# Editing a nanobody against a BrnT family toxin

The surface that the binder covers runs across the strands of its target, a BrnT family toxin from Hyphomicrobiales, and onto a neighbouring helix and loops. It mixes aromatic side chains with polar and charged ones. The binder is a nanobody of 117 residues, whose three variable loops (CDR1, CDR2 and CDR3) are carried on a framework.

Target sequence: MQHKYTWDEPKRVSNIEKHGIDFQDAVEVFSDPDALSFRSSAEHNEDRYLTIGRCNGRVITVVFTWRDEAIRLISARAARKEERQRYGP

Starting binder: QVQLQESGGGLVQAGGSLRLSCKASGIIVRSAPSTWYRQAPGKERELVALILPNGFTDTVDSVKGRFTISRDNVQNTVYLEMNNLKPEDTAVYYCNALIFRTSAAYWGQGTQVTVSS

The two are predicted to dock like this:
């Protein structure tokens, strides 16, 4: 049984540079019982999911897919205003 | 020590229903993403349904509307309710849970579901 949280390593590095969020930390949202999760309604060729949750004291948005028995992180960014409002204070 | 134990499988006629259980010990199911997978003879193991700690669920298109994943945090058990079963649902069903930060996954031993026409 190997890693169940996976990502593209160059994308992990660029995500830190662009958003200040490391995928290794971002997986914390999947343990947040108050997180909000959605299936992407605009993408039917590959199921993508979005989770709005807490990571290191702030609310972030993680885009991921479920593939090959793993949660594969695609991107992680600070939550937008509308997303924070939906998550709550 | 983490253990997952599937139960509830069996032989059922097409159109019938079964409820699978995945009893966990050594892990709190409320705190871990959990999934049901199945593997039919001669095929690759495939995702069937998922549930996240926040209560979000999804099922694959081939079982949507027929299968429901759920969780009982008091009993520390994940369920798969299967309705309107079809012969193509015949498979060994496995539950799986992911532990935060260790990237470890834990699998049960599986439970056989056989749907006769």
């Amino acid at each position: 049984m190997q890693h169940k949280y996976t990502w593209d390593e160059p994308k992990r590095v660029s995500n830190i540079e662009k958003h200040g969020i490391d995928f290794q930390d971002a997986v914390e949202v999947f343990s947040d019982p108050d997180a909000l999760s959605f299936r992407s309604s605009a993408e039917h060729n590959e199921d993508r999911y979005l989770t709005i949750g807490r990571c290191n004291g702030r609310v972030i948005t993680v885009v991921f897919t479920w593939r090959d028995e793993a949660i594969r992180l695609i991107s992680a960014r600070a939550a937008r205003k509308e997303e924070r409002q939906r998550y709550g204070p | 020590q983490v253990q997952l134990q599937e139960s509830g499988g069996g032989l059922v006629q097409a159109g019938g229903s079964l409820r699978l259980s995945c009893k966990a010990s050594g892990i709190i199911v409320r705190s871990a993403p959990s999934t049901w997978y199945r593997q039919a003879p001669g095929k690759e193991r495939e995702l069937v349904a998922l549930i996240l700690p926040n209560g979000f669920t999804d099922t694959v298109d081939s079982v949507k509307g027929r299968f429901t994943i759920s969780r009982d945090n008091v009993q520390n058990t994940v369920y798969l309710e299967m309705n309107n079963l079809k012969p193509e649902d015949t498979a060994v069903y496995y539950c799986n849970a992911l532990i935060f930060r260790t990237s470890a996954a834990y699998w049960g031993q599986g439970t056989q579901v056989t749907v006769s026409s």

Every structure and outcome described here comes from a structure prediction model, and no binding has been measured. Residues are numbered sequentially along each chain, not by an antibody scheme. Each round edits the running best, initially the starting binder, and is judged against it.

## 1. Leu50 to Arg, Leu98 to Pro and Tyr106 to Asn

The binder's Leu50, in CDR2, rests on target Trp66. In CDR3, Leu98 meets target Lys4, Tyr5 and Ile71, while Tyr106 has no consistent partner. Predicted affinity for this variant drops sharply, and the model cannot place it reliably. Losing both leucines from largely nonpolar surroundings may be responsible, but the edits cannot be judged separately.

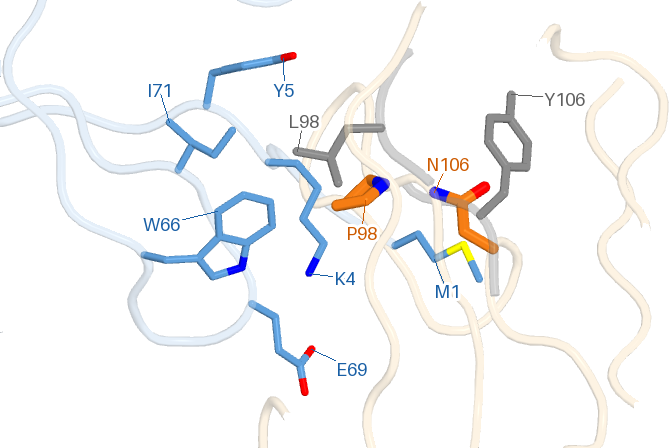
Leu98 to Pro and Tyr106 to Asn, laid onto the earlier pose near target Lys4, Tyr5 and Ile71, with old side chains gray, new ones orange and target residues blue. Here and below, any dashes link polar atoms that lie close in one sampled model; the text counts only contacts that most of the models share.

## 2. Phe56 to Leu

Phe56, in CDR2, lies against target Ser37, Phe38 and Tyr49. In the model, leucine renders the binder less sticky, and its placement becomes uncertain. Leucine is hydrophobic too, so the broad, flat shape of the ring probably matters here.

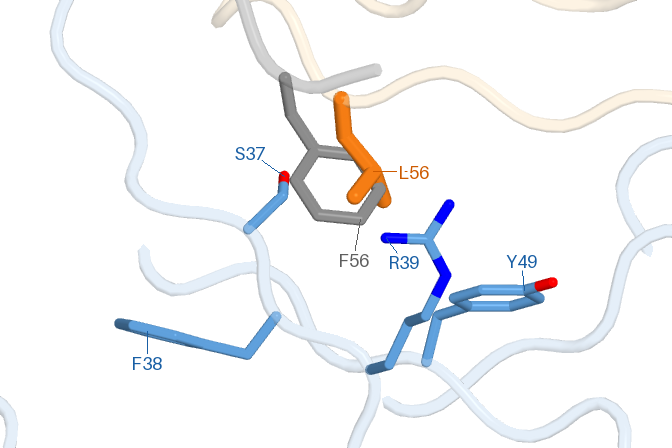
Phe56 to Leu beside target Ser37, Phe38, Arg39 and Tyr49.

## 3. Leu52 to Tyr

Leu52, in CDR2, only grazes target Ser37, Thr51, Phe64 and Trp66. The short version for tyrosine is likely much worse binding. No dependable complex emerges. A residue lightly enclosed by these neighbours may have no room to grow.

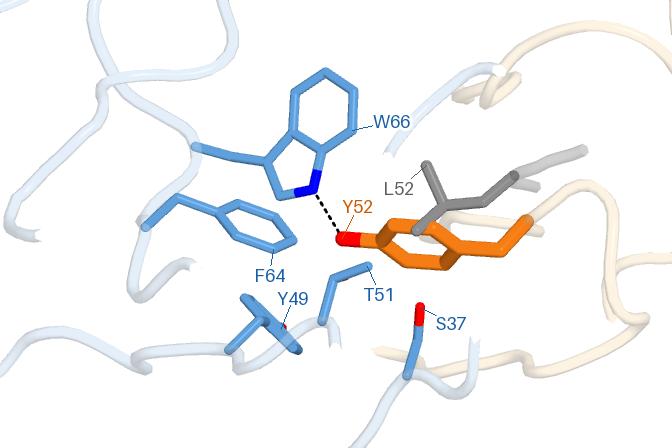
Leu52 to Tyr with target Ser37, Thr51, Phe64 and Trp66.

## 4. Asn54 to Tyr

Asn54, in CDR2, touches target Pro33 and Ala35 and hydrogen-bonds to Ser37 and the Ala35 backbone. When tyrosine takes its place, computed affinity falls and the binding geometry is left unresolved. A long aromatic side chain probably cannot reproduce the close bonds of a compact amide.

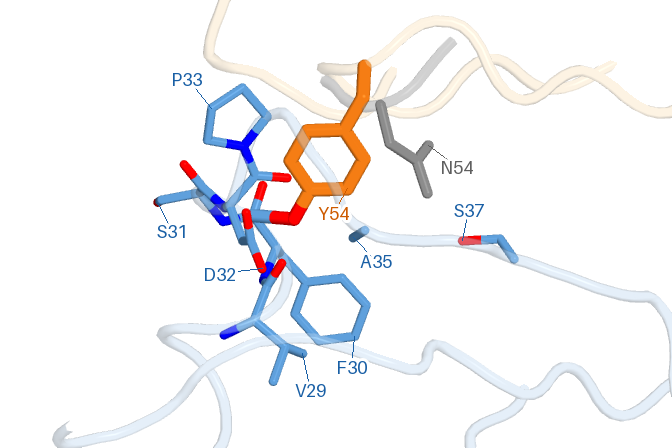
Asn54 to Tyr near target Pro33, Ala35 and Ser37.

## 5. Phe56 to Glu, Leu98 to Phe and Ala105 to Ser

The binder's Phe56 covers target Ser37, Phe38 and Tyr49, and its Leu98 meets target Lys4, Tyr5 and Ile71. Ala105, in CDR3, brushes target Gln2 and Lys4. Predicted affinity goes down steeply, with no trustworthy pose to inspect. Trading the ring at 56 for a charge is a plausible cause, given round 2, although the other edits may contribute.

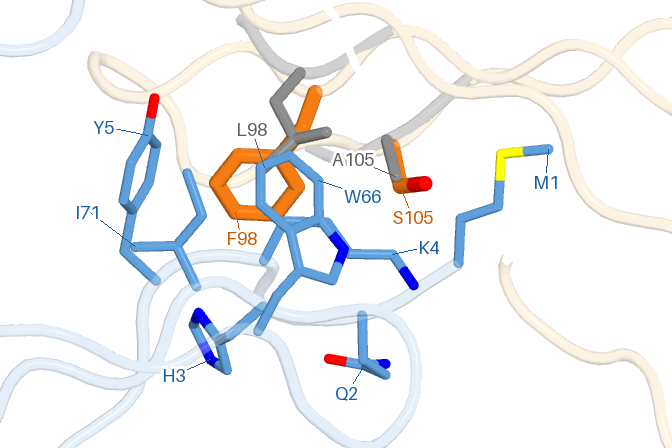
Leu98 to Phe and Ala105 to Ser, laid onto the earlier pose near target Gln2, Lys4, Tyr5 and Ile71.

## 6. Leu52 to Thr, Ala105 to Gly and Tyr106 to Lys

The binder's Leu52 sits lightly by target Phe64 and Trp66, Ala105 skims target Gln2 and Lys4, and Tyr106 has no regular contact. Together the edits make the modelled binder far less sticky, and it finds no settled position. Such slight contacts do not explain the loss; these residues may help to shape the loops.

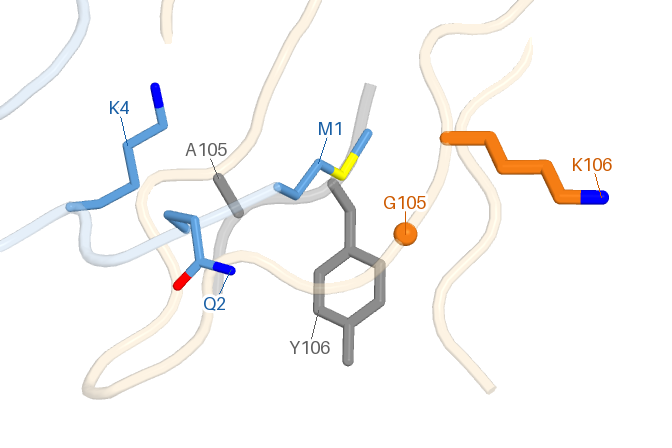
Ala105 to Gly and Tyr106 to Lys, laid onto the earlier pose near target Met1, Gln2 and Lys4.

## 7. Pro33 to Val, Leu50 to Val and Phe56 to Asn

The binder's Pro33, in CDR1, touches target Ile71. Its Leu50 meets target Trp66, and its Phe56 the patch around target Tyr49. In short, much worse binding is likely, and the variant cannot be placed with confidence. Shortening residue 50 and removing the ring at 56 could both cost nonpolar contact, though no edit is isolated.

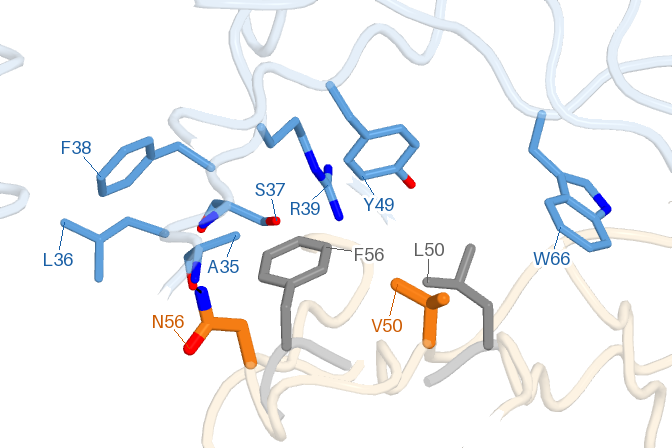
Phe56 to Asn and Leu50 to Val with target Ser37, Phe38, Tyr49 and Trp66.

## 8. Ala104 to Val

Ala104, in CDR3, makes glancing contact with target Lys4. When valine is put in, expected affinity holds about level. The new residue just reaches target His3, which suggests a peripheral position where extra bulk has little to grip. The edit is not kept.

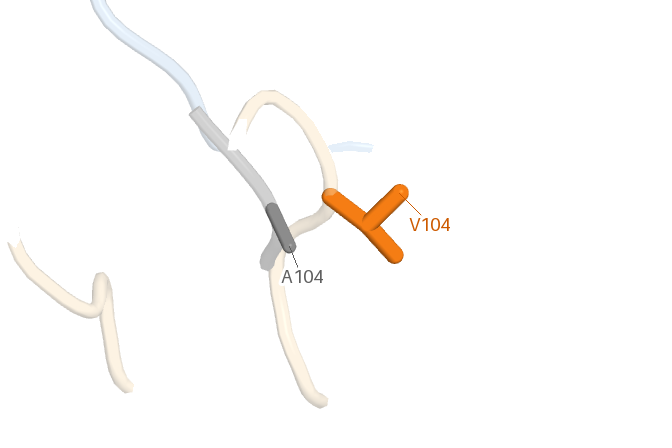
Ala104 to Val, with no target residue close enough to draw.

## 9. Phe56 to Tyr

This edit adds a hydroxyl to the binder ring that lies on target Ser37, Phe38 and Tyr49. Predicted affinity stays about the same. Tyrosine retains those contacts and hydrogen-bonds to the backbone of target Arg39, while binder Arg45 gains a salt bridge with target Glu69. The ring appears to be what counts, since the added polar contacts bring no clear benefit. The starting binder remains the running best.

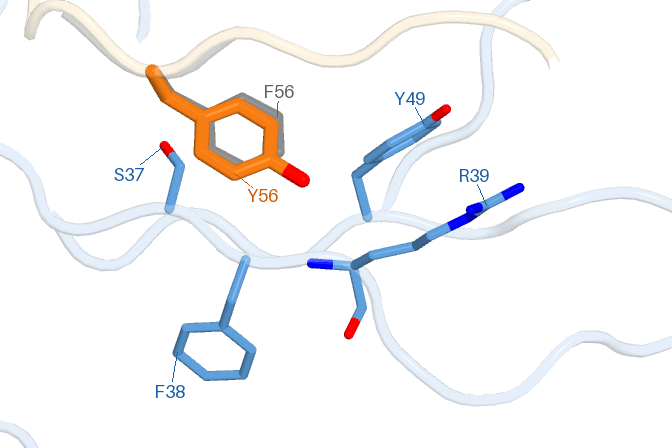
Phe56 to Tyr beside target Ser37, Phe38, Arg39 and Tyr49.

## 10. Pro53 to Val

Pro53, in CDR2, leans on Phe30 and Ser31 of the target helix. Valine renders the modelled binder stickier. It keeps both contacts and also reaches the target's Pro33, so its branched nonpolar side chain probably fills this corner better. The variant becomes the running best.

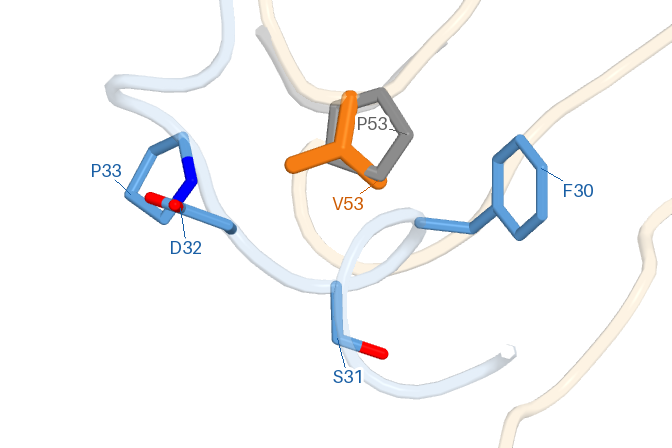
Pro53 to Val with target Phe30, Ser31, Asp32 and Pro33.

## 11. Ser103 to Asp

Ser103, in CDR3, forms a backbone-to-backbone hydrogen bond with target Lys4. The short version for aspartate is likely much better binding, and the edit is carried forward.

Asp103 itself has no lasting target contact. Elsewhere, binder Leu98 gains a backbone hydrogen bond to target Tyr5 and touches Ala70. Binder Asp58 bonds to target Trp66 and is no longer close to the like charge of target Asp47, while binder Tyr37 and Asn54 lose contact with target Glu69 and Pro33, respectively. The benefit may come from a resettling of the interface, but the contacts offer no direct explanation.

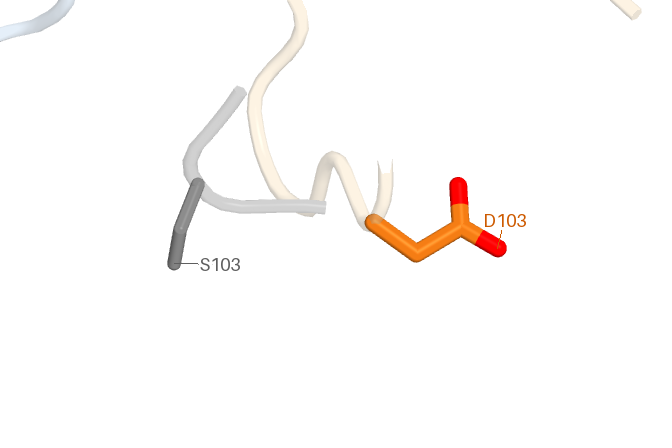
Ser103 to Asp, with the old binder laid onto the new pose and no target residue close enough to draw.

## 12. Asp58 to Ser

Asp58, in CDR2, forms a salt bridge with target Arg39 and both touches and hydrogen-bonds to target Tyr49 and Trp66. When serine replaces it, computed affinity falls a long way. Serine keeps the contacts with both aromatics but loses the salt bridge, and binder Leu98 no longer rests on target Tyr5. The negative charge facing Arg39 therefore seems important.

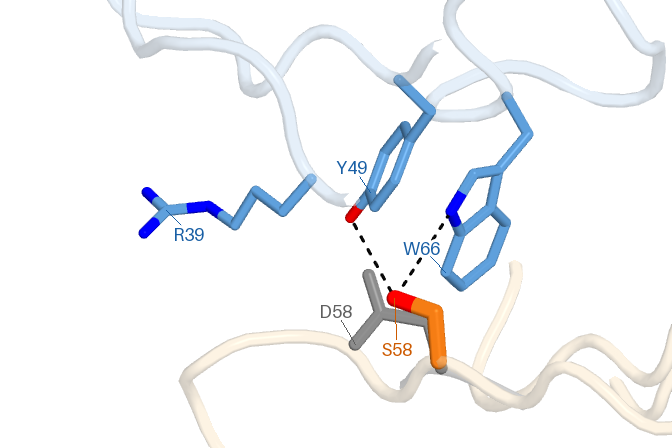
Asp58 to Ser among target Arg39, Tyr49 and Trp66.

## 13. Leu50 to Ile, Ala97 to Thr and Leu98 to Thr

The binder's Leu50 touches target Trp66, and Ala97, in CDR3, has no stable partner. Leu98 lies against target Tyr5, Ala70 and Ile71, with a backbone bond to Tyr5. Predicted affinity for the variant goes down markedly.

Ile50 keeps Trp66 and adds target Tyr49, Thr97 remains unengaged, and Thr98 touches only target Lys4. Binder Asp58 and Val60 leave Trp66, although binder Thr35 gains it, and Asp58 again approaches target Asp47. Lost nonpolar contact at 98 is one possible cause among several.

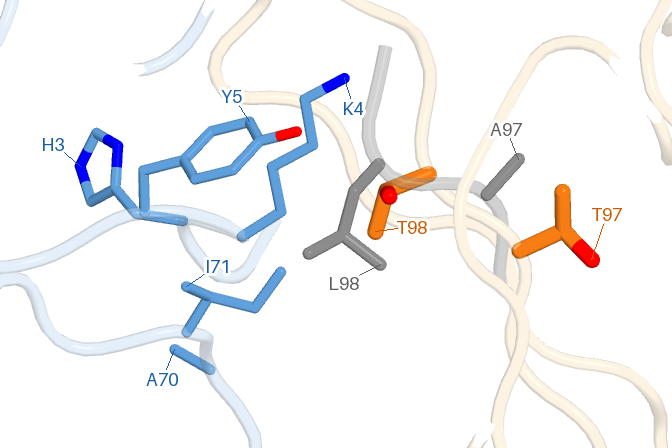
Leu98 to Thr and Ala97 to Thr near target Lys4, Tyr5, Ala70 and Ile71.

## 14. Phe100 to Pro

Phe100, in CDR3, rests on target Val27 and Glu28. Proline leaves the modelled binder about as sticky as before. It meets target Tyr5 instead, while binder Arg101 forms a salt bridge with target Glu28, perhaps offsetting the lost ring. The running best is unchanged.

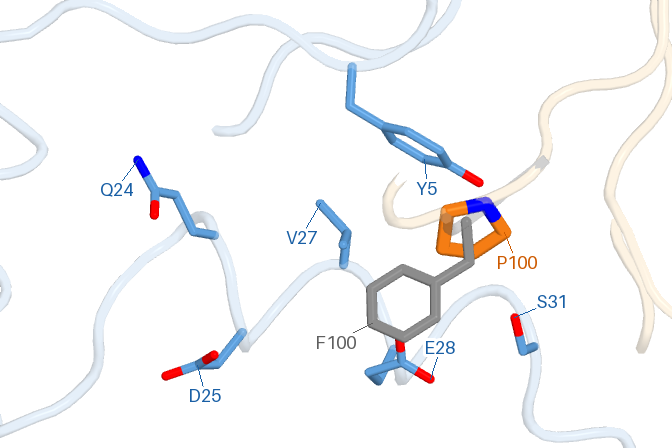
Phe100 to Pro with target Tyr5, Val27, Glu28 and Ser31.

## 15. Pro33 to Ile, Ile99 to Asp and Phe100 to Pro

The binder's Pro33 now touches target Phe30 and Ile71. In CDR3, Ile99 grazes target Tyr5, and Phe100 lies on target Val27 and Glu28. In brief, better binding is likely, and this variant becomes the running best.

The pose shifts. Ile33 spans target Phe30 and Trp66, Asp99 has no persistent contact, and Pro100 meets target Phe30 and Ser31 with a backbone hydrogen bond to Tyr5. Binder Thr35 gains target Trp66 as Asp58 leaves it, and binder Tyr37 and Arg45 engage target Glu69. Since Pro100 alone made little difference, the gain presumably needs at least one of the other edits.

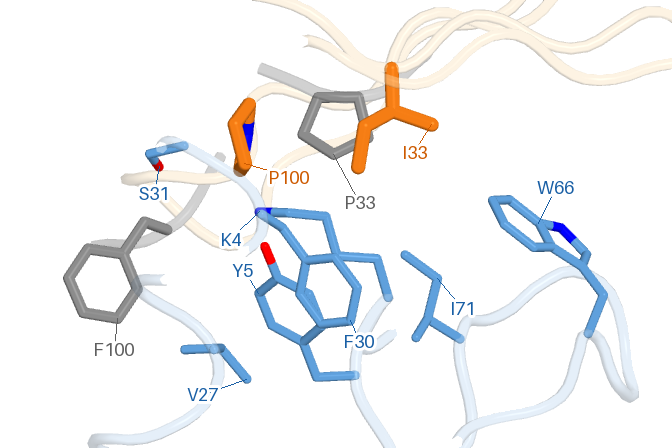
Phe100 to Pro and Pro33 to Ile with target Tyr5, Phe30, Ser31, Trp66 and Ile71.

## 16. Phe56 to Leu

In the shifted pose, binder Phe56 covers target Ser37, Phe38, Arg39 and Tyr49. When leucine goes into this background, expected affinity falls heavily. Of those partners only Ser37 remains, and a new contact between binder Asp103 and target His3 does not compensate. Leucine seems too small to span the patch.

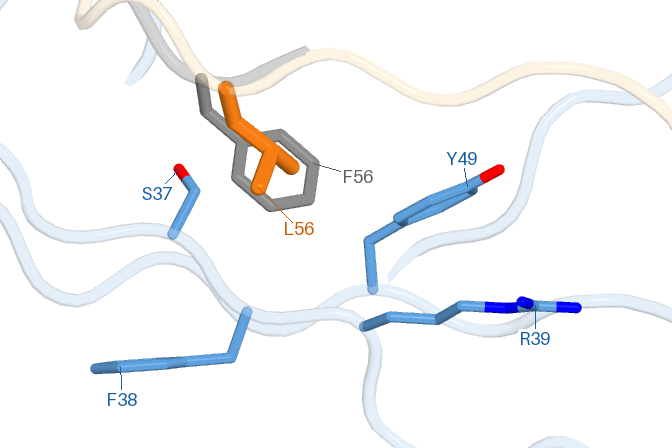
Phe56 to Leu with target Ser37, Phe38, Arg39 and Tyr49.

## 17. Phe56 to Asp, Asp58 to Asn and Leu98 to Gln

The binder's Phe56 and Asp58 both engage target Arg39 and Tyr49, while its Leu98 now touches target Lys4. Predicted affinity drops sharply, and no reliable pose is found. The variant removes both the ring at 56 and the charge at 58, each costly to lose in earlier rounds, so the effect of Gln98 cannot be read.

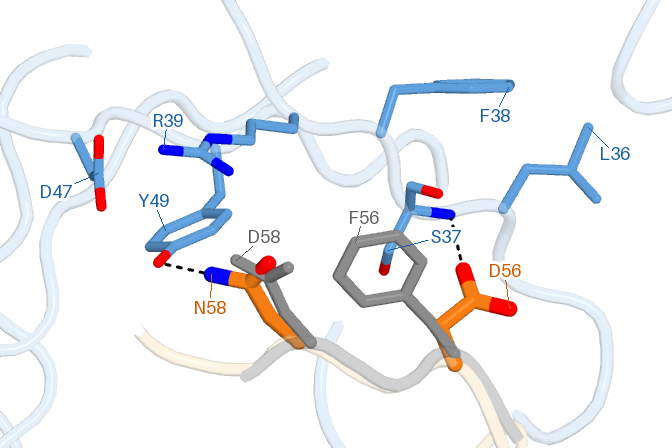
Phe56 to Asp and Asp58 to Asn near target Ser37, Phe38, Arg39, Asp47 and Tyr49.

## 18. Phe56 to Met

A flexible nonpolar chain replaces the binder ring lying over target Ser37, Phe38, Arg39 and Tyr49. Methionine renders the modelled binder less sticky. It reaches Ser37 and Tyr49 but misses the other two, and binder Asp103 loses a hydrogen bond to the backbone of target Tyr5. Its length may explain why it fares less poorly than leucine in this background.

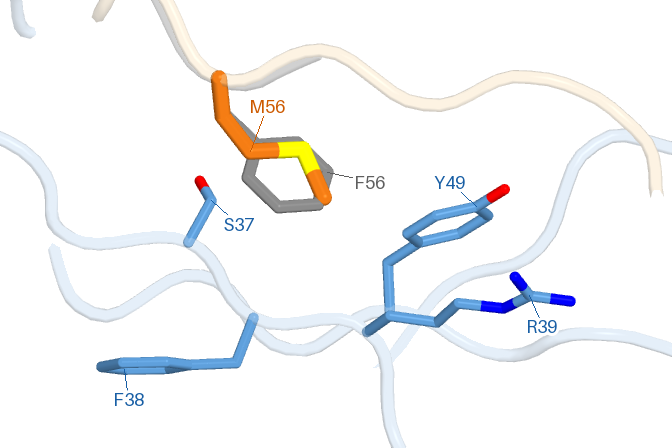
Phe56 to Met beside target Ser37, Phe38, Arg39 and Tyr49.

## 19. Ala104 to Asp

The binder's Ala104 lies at the fringe of target Lys4. The short version for aspartate is likely no change. It still only brushes the lysine and forms no salt bridge, which again suggests a peripheral position. The edit is not kept.

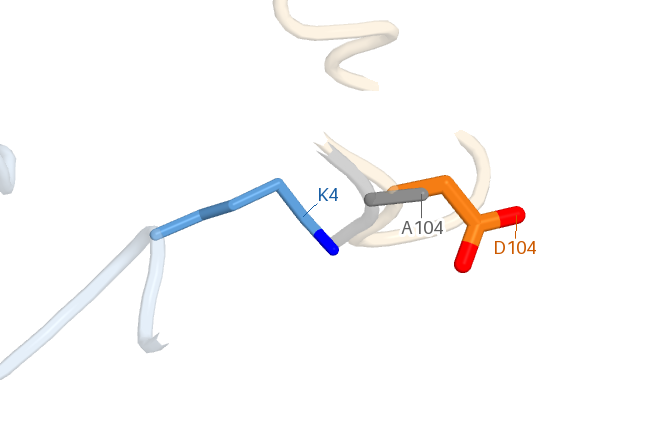
Ala104 to Asp near target Lys4.

## The resulting design

The best design overall is that of round 15, which carries Pro33 to Ile, Pro53 to Val, Ile99 to Asp, Phe100 to Pro and Ser103 to Asp. It is predicted to bind far better than the starting binder, and its interface is modelled with confidence.

Final binder: QVQLQESGGGLVQAGGSLRLSCKASGIIVRSAISTWYRQAPGKERELVALILVNGFTDTVDSVKGRFTISRDNVQNTVYLEMNNLKPEDTAVYYCNALDPRTDAAYWGQGTQVTVSS

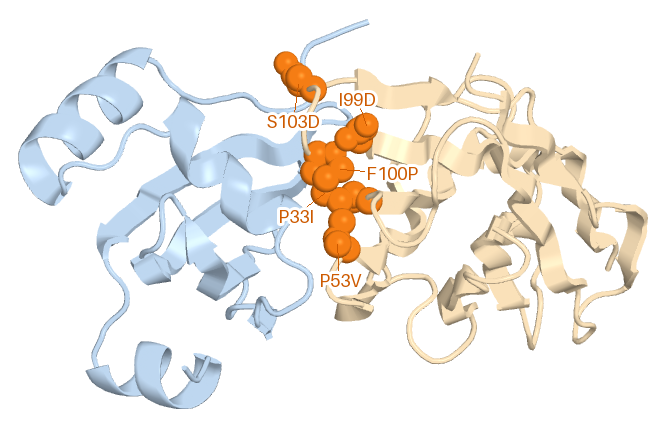
The whole final complex, with the target pale blue, the binder pale orange and the side chains that differ from the start as orange spheres.

## What this target wants from a binder

The clearest preferences lie in CDR2. The predictions favor an aromatic ring at binder position 56, either Phe or Tyr, over target Ser37, Phe38 and Tyr49, and a negative charge at 58 facing target Arg39. They also favor a compact Asn54 bonding to target Ala35 and Ser37, and valine at 53 beside target Pro33.

Target Trp66 is surrounded by the binder's Ile33, Thr35, Tyr37, Leu47, Leu50 and Leu52, which suggests keeping that face largely nonpolar. In CDR3, the predictions favor Asp103, which in the final pose bonds to the backbone of target Lys4 and Tyr5. Ile33, Asp99 and Pro100 are supported only as a group, while position 104 tolerates both valine and aspartate.

The changes to avoid, by these predictions, are non-aromatic residues at 56, loss of the charge at 58, and tyrosine at 52 or 54. Every variant that replaces Leu50 or Leu98 also fares poorly, but always alongside other edits, so the case for keeping those leucines is less certain.